Nanobody side-chain swaps against a bacterial leucine-rich repeat protein

This site asks a binder to cover nonpolar side chains on helices and loops while accommodating neighboring charges of both signs. Burying the former releases ordered water, whereas burying the latter is costly without polar partners. The target is a leucine-rich repeat protein from Bacteroides acidifaciens, possibly a single domain of it. All structures and binding outcomes here are computed, not measured.

Target sequence: MPLGIFQQCQNLTTVTLGSDCESLSDYCFDGCPLQHIYVKAVIPPVCQSNTFSGTENIFADCMLHVPVESLPIYRNHPTWKQFQHIKMSEATGI

Starting nanobody: EVQLVESGGGLVEAGGSLRLSCVASGLGSRAVIMAWFRQVPGQEREFVSHITVRDGAAYYADSVKGRFTISRDNAKNAMYLQMNELKPDDTAVYYCAALLRIRASAGGGSYKWFWGQGTQVTVSS

Here is the predicted structure of the unmutated complex.
């Protein structure tokens, strides 16, 4: 299994996780300078201990965008709550 | 139609325990999250705990972790909140809530929270 589906993506600053995303592997963002993560899943994806390892300052610097219905769920999730910036996604419909 | 009915609230001394119950009807297979929230007058509704229906995983707000336990009985369509080591700060109206998938479409589904009427929990010092 490849470690980190986005590993070593030096130009990747924005990622969208689809609505049927159920889990994230260890190091899946390793080396990626993420500034925005859009999570369309209503249920927070299950994370591993090292899902966000290799991402310098991601919790302080990256904006997490979550579905409006699950904002309180993400803000209280043991892993996802570590993001200092969590906001509701706008419906993009288009 | 969807109904959520809480029970088990009351007055208890600090350090005591209560068990809240929520009996749900009309959920079918649409529920994705079952949860407890609480509200103090003049404040916004606060997350307490939830169960993800798919896998039974339980999650807790930091303020209640280790003291509260959420559980679910699928056969009875019931959810429970065991509240131990209660503190005056736990005084609130407790709401049972369910997040339901209400529409399937080609681009995905819509989701809506359904709420019970609430049950008062009062913890005296």
């Amino acid at each position: 299994m490849p470690l980190g589906i986005f590993q070593q993506c030096q130009n990747l600053t924005t990622v969208t996780l689809g609505s049927d995303c159920e889990s994230l592997s260890d190091y899946c963002f390793d080396g990626c300078p993420l500034q925005h993560i859009y999570v369309k899943a209503v249920i927070p994806p299950v994370c591993q201990s090292n899902t966000f390892s290799g991402t310098e300052n991601i919790f302080a610097d990256c904006m997490l965008h979550v579905p409006v219905e699950s904002l309180p769920i993400y803000r209280n999730h043991p892993t996802w709550k570590q993001f200092q910036h969590i906001k509701m996604s706008e419906a993009t419909g288009i | 139609e969807v109904q959520l009915v809480e029970s088990g609230g009351g007055l208890v001394e600090a350090g005591g325990s209560l068990r809240l119950s929520c009996v749900a009807s009309g959920l079918g297979s649409r529920a994705v999250i079952m949860a407890w929230f609480r509200q103090v007058p003049g404040q916004e509704r606060e997350f307490v705990s939830h169960i993800t229906v798919r896998d039974g995983a339980a999650y807790y707000a930091d303020s209640v972790k280790g003291r509260f336990t959420i559980s679910r009985d699928n056969a009875k369509n019931a959810m429970y909140l065991q509240m131990n080591e209660l503190k005056p700060d736990d005084t609130a109206v407790y709401y049972c809530a369910a997040l339901l998938r209400i529409r399937a479409s080609a681009g995905g589904g819509s989701y809506k929270w359904f709420w019970g009427q609430g049950t008062q929990v009062t913890v005296s010092s």

Numbering is sequential along each chain and follows no antibody scheme. In the starting model, the target's Val42, Ile43, Pro72, Ile73 and Pro78 supply nonpolar surface, while its Glu22 and Lys81 form salt bridges with the binder's Arg54 and Asp62. Every swap is in the binder, and each round is built on and compared with the running best, initially the starting nanobody.

Round 1 is Thr52→Val: no predicted change in binding. Both side chains pack against the target's Ile43 from CDR2. Valine has nearly the shape of threonine, with a methyl replacing the hydroxyl, so the hydroxyl appears dispensable. The running best keeps threonine.

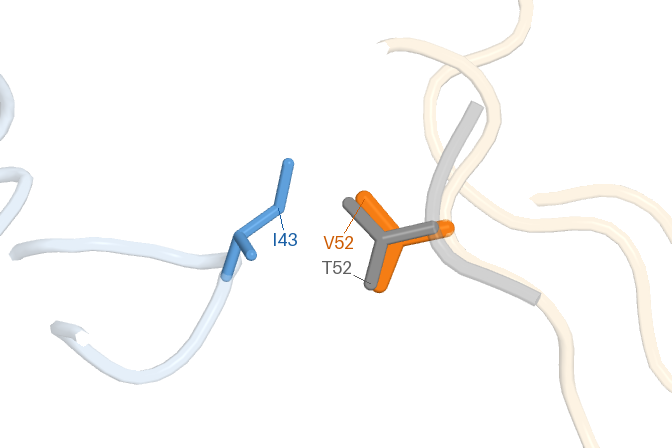
Thr52→Val beside target Ile43, with the old side chain gray, the new one orange and target residues blue. Only one of the repeated predictions is pictured each time, with dashes for its possible hydrogen bonds; the text follows the consensus of the predictions, so the two can differ.

In round 2, our model estimates that Val32→Thr with Ile33→Leu greatly diminishes binding. In CDR1, Val32 grazes the target's Ile43, and Ile33 rests on its Ile43 and Ile73. The variant has no reliable placement on the target. Added polarity or altered branching could disturb this nonpolar patch, and both swaps are dropped.

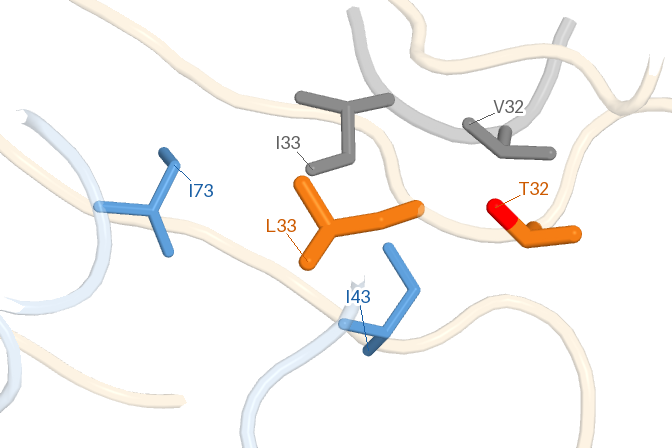
Val32→Thr and Ile33→Leu with target Ile43 and Ile73.

Introduced alone in round 3, Ile33→Ala is a predicted improvement for binding. Alanine only brushes the target's Ile43 and leaves Ile73, but the binder's Val32 now packs on Ile43. Framework Phe47 shifts from the target's Ile73 to Pro72, and the binder's Thr52 loses its packing on Ile43. Removing bulk may let the surfaces settle together differently. Ala33 enters the running best.

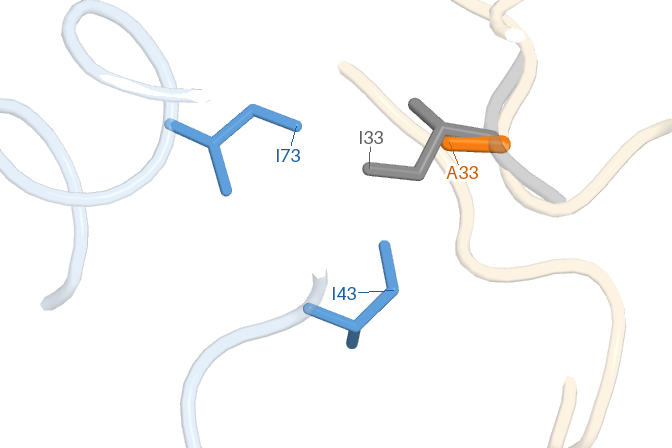
Ile33→Ala with target Ile43 and Ile73.

Round 4 pairs Tyr111→Arg with Trp113→Asp: a much worse predicted binder. In CDR3, Tyr111 lies against the target's Val42 and Glu69, while Trp113 covers Ile73 and hydrogen-bonds to the Glu69 backbone. No dependable complex emerges, plausibly because charged groups replace aromatic rings over largely nonpolar surface. Neither swap is kept.

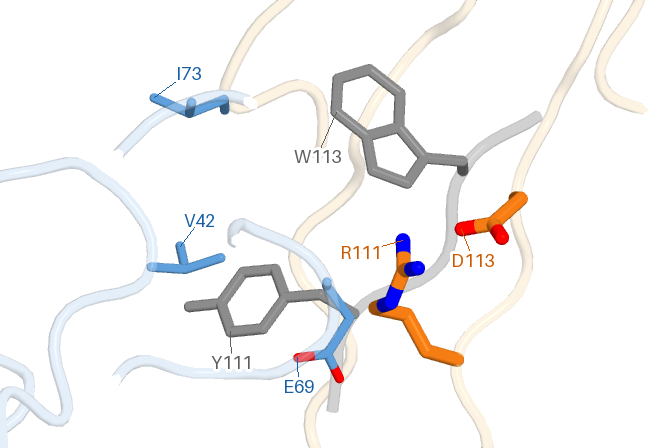
Tyr111→Arg and Trp113→Asp, laid onto the earlier pose, with target Val42, Glu69 and Ile73.

For round 5, the model estimates that Arg54→Asn with Tyr59→Arg sharply weakens binding. In CDR2, Arg54 pairs with the target's Glu22, and Tyr59 packs against its His77 and Pro78. Asparagine cannot make that salt bridge, and arginine replaces a rigid ring with a flexible cation. Either could explain why the variant cannot be placed confidently, and both are discarded.

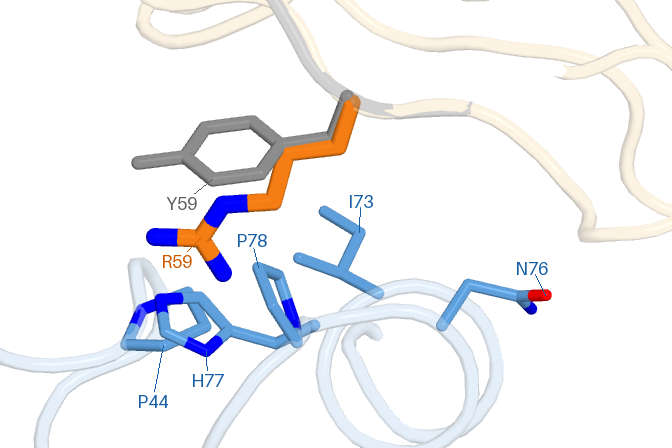
Tyr59→Arg, laid onto the earlier pose, near target Asn76, His77 and Pro78.

Introduced in round 6, Tyr59→Leu with Arg103→Ile is a large setback for predicted binding. Leucine keeps contact with the target's His77 but trades Pro78 for Ile73 and Asn76, and the binder's Trp113 gains packing on Glu69. Position 103 in CDR3 has no persistent contact in either form. Losing the ring on Pro78 may matter, though an effect on CDR3 shape is also possible. The running best stands.

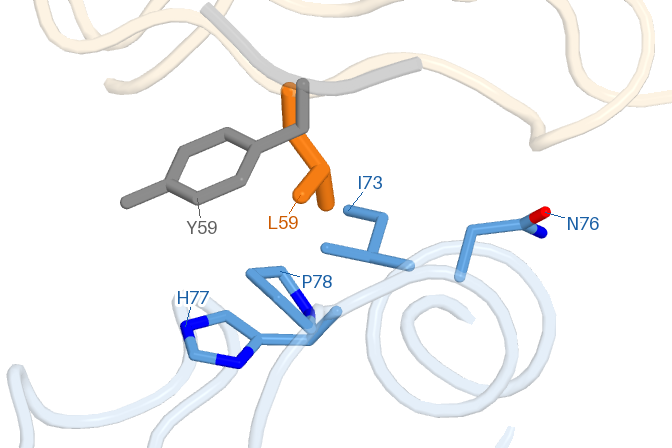
Tyr59→Leu with target Ile73, Asn76, His77 and Pro78.

Round 7 combines Tyr59→Glu and Tyr111→Trp: a far weaker binder in the prediction, with no well-defined pose. Glutamate substitutes a charge for the ring on the target's His77 and Pro78, while tryptophan needs more room beside its Val42 and Glu69. These effects cannot be separated, and both tyrosines stay.

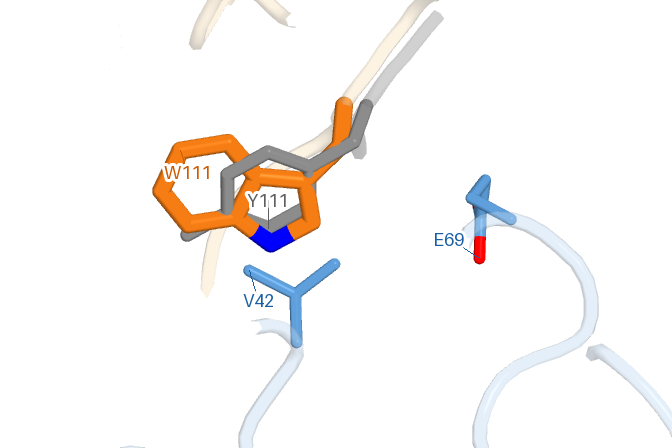
Tyr111→Trp, laid onto the earlier pose, with target Val42 and Glu69.

In round 8, the model estimates that Ser110→Arg does not change binding. Neither residue makes a lasting target contact from this CDR3 position, so the added charge seems to find no partner. Serine remains in the running best.

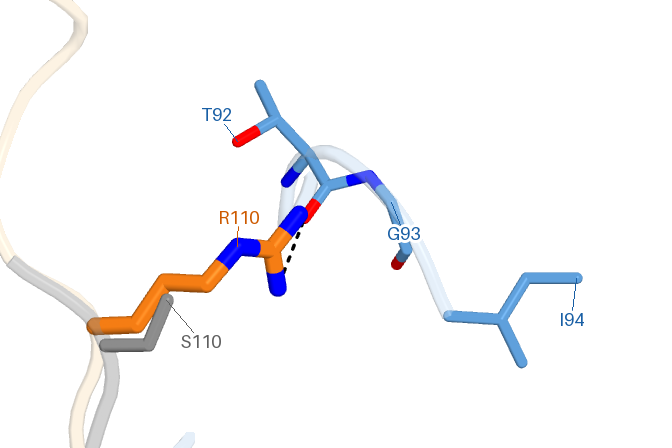
Ser110→Arg with target Thr92, Gly93 and Ile94.

Introduced in round 9, Leu99→Ile with Gly107→Lys is a major predicted setback. In CDR3, Leu99 lightly touches the target's Val42, Glu69 and Ile73, and Gly107 grazes its Ser19. The variant's placement is uncertain, and such faint contacts do not explain the loss, although a changed loop shape might. Both swaps are dropped.

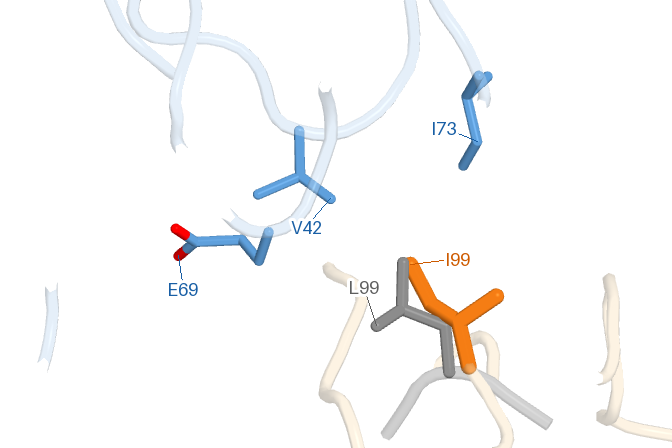
Leu99→Ile with target Val42, Glu69 and Ile73.

Round 10 joins Met34→Leu to Ser110→Arg: a better predicted binder. Neither position holds a steady target contact before or after. Because Ser110→Arg alone is neutral, the gain points to Leu34 or to the combination. Position 34 in CDR1 usually faces a nanobody's core, so leucine may act by adjusting the loop's support. Both swaps are carried forward.

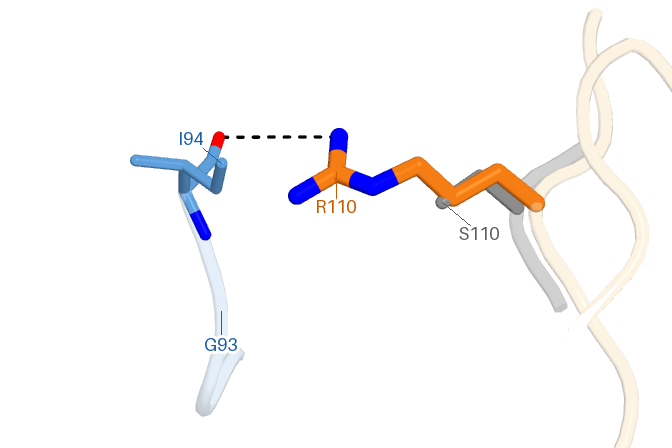
Ser110→Arg with target Gly93 and Ile94.

For round 11, our model estimates that Thr52→Ile strongly reduces binding. Thr52 packs on the target's Ile43 again in the running best, and isoleucine does likewise. The binder's Lys65 also moves close to the target's Lys81, a like charge. Since valine is tolerated in round 1, the extra carbon may exceed the available room and shift the binder. Threonine stays.

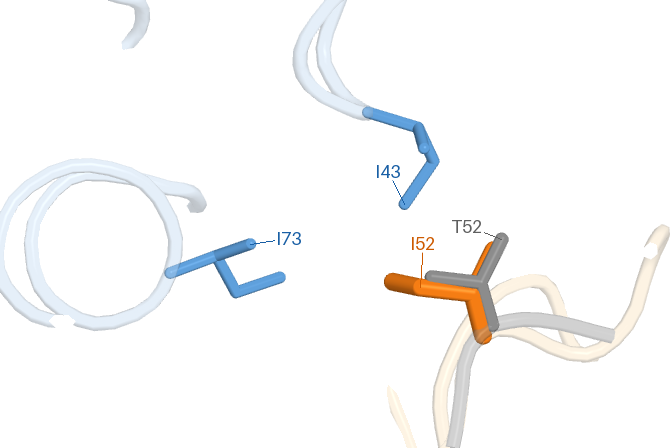
Thr52→Ile with target Ile43 and Ile73.

Introduced in round 12, Gly107→Tyr is neutral for predicted binding. Like glycine, tyrosine only skims the target's Ser19, which suggests that this position has room for a ring but little for it to grip. The swap is not kept.

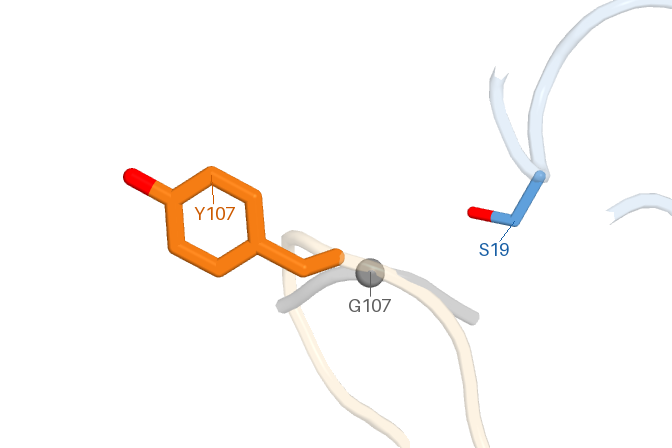
Gly107→Tyr near target Ser19.

Round 13 is Tyr59→His: essentially no change in computed binding. Histidine gives up packing on the target's His77 but retains it on Pro78. Aromatic faces pair well with proline rings, and a smaller ring appears sufficient. The running best retains tyrosine.

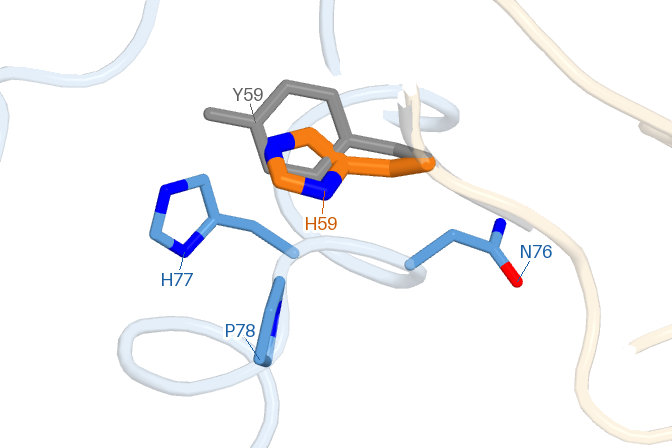
Tyr59→His with target Asn76, His77 and Pro78.

In round 14, the model estimates that Tyr59→Ala with Tyr111→Val greatly lowers binding. Alanine leaves the target's His77 and Pro78 and merely brushes Asn76. Valine contacts the target's Val42 and Glu69, where Tyr111 by now packs only on Val42. The binder's Arg54 also loses packing on Glu22, and its Lys65 approaches Lys81. Removing both rings may unsettle the wider interface, and neither swap is retained.

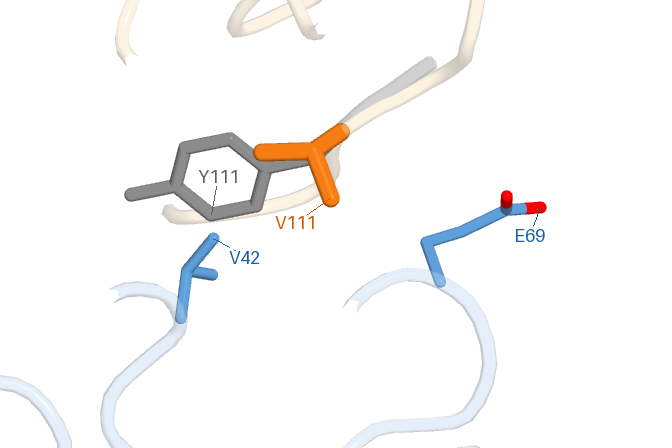
Tyr111→Val with target Val42 and Glu69.

Introduced in round 15, Arg54→Pro with Tyr59→Ile is a severe setback for predicted binding, leaving no trustworthy pose. Proline removes the cation beside the target's Glu22 and constrains the CDR2 backbone, while isoleucine offers no flat face to its His77 and Pro78. Either could be responsible, and both are discarded.

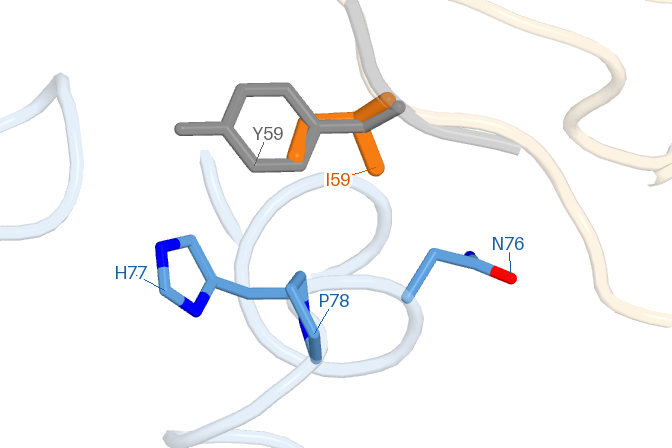
Tyr59→Ile with target Asn76, His77 and Pro78.

Round 16 pairs Thr52→Ile with Gly107→Phe: a much poorer predicted binder. Ile52 still meets the target's Ile43, but Phe107 loses the faint Ser19 contact, and the binder's Phe47 comes off Pro72. Round 11 shows that Ile52 alone could account for the drop. The running best is unchanged.

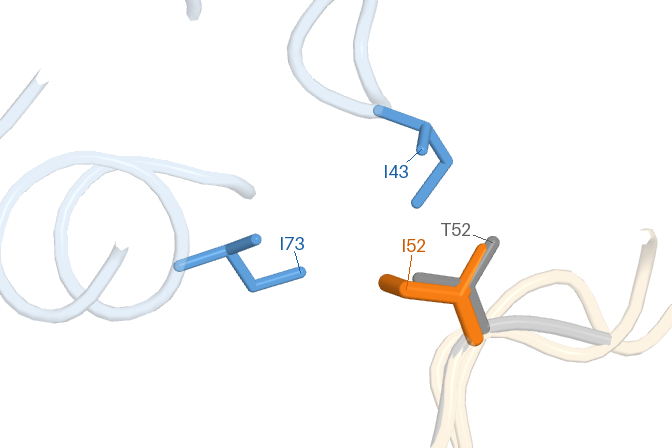
Thr52→Ile with target Ile43 and Ile73.

For round 17, the model estimates that Thr52→Ile with Ala106→Pro diminishes binding by a wide margin. Packing on the target's Ile43 persists, and position 106 in CDR3 has no consistent contact either way. Ile52 is again the likely cause, with no sign that proline compensates. Neither is kept.

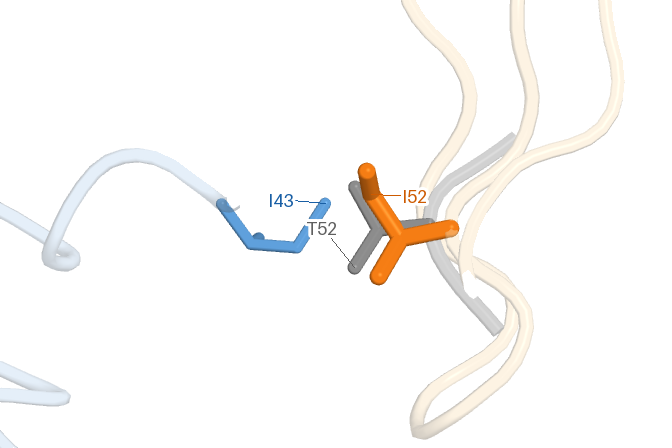
Thr52→Ile beside target Ile43.

Introduced in round 18, His50→Val is an improvement for predicted binding. Both residues pack against the target's Ile73 from CDR2. Valine probably suits this hydrocarbon neighbor better because it is compact and buries no polar nitrogens. It joins the running best.

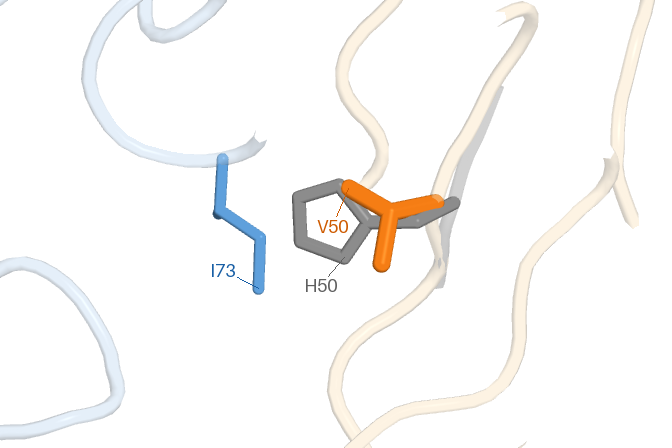
His50→Val beside target Ile73.

The best design overall carries Ile33→Ala, Met34→Leu, His50→Val and Ser110→Arg. It is predicted to bind far better than the starting nanobody, and its interface is modelled with confidence.

Final nanobody: EVQLVESGGGLVEAGGSLRLSCVASGLGSRAVALAWFRQVPGQEREFVSVITVRDGAAYYADSVKGRFTISRDNAKNAMYLQMNELKPDDTAVYYCAALLRIRASAGGGRYKWFWGQGTQVTVSS

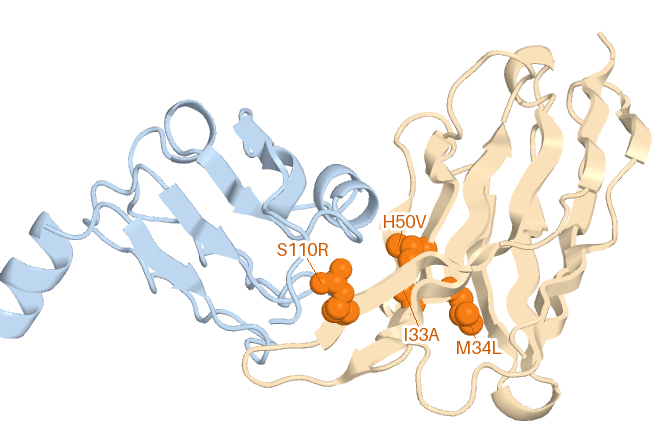
The final complex, with the target pale blue, the binder pale orange and side chains that differ from the start as orange spheres.

The predictions favor compact side chains around the target's Ile43 and Ile73: alanine at binder position 33, valine at 50, and threonine or valine at 52, with Val32 also resting on Ile43. Leu34 with Arg110 is favored despite making no steady contact, while position 107 tolerates tyrosine without gain.

Aromatic binder residues carry much of the remaining modelled interface. Tyrosine or histidine at 59 covers the target's Pro78, Phe37 and Phe47 meet Pro72, Tyr111 meets Val42, and Trp113 covers Ile73 while bonding to the Glu69 backbone. The binder's Arg54 and Asp62 complement the target's Glu22 and Lys81. The phenylalanines and Asp62 are never varied, so their importance rests on contacts alone.

The clearest thing to avoid is isoleucine at 52. The predictions also disfavor nonaromatic residues at 59 and replacement of Arg54, Tyr111 or Trp113, although that evidence comes entirely from paired swaps.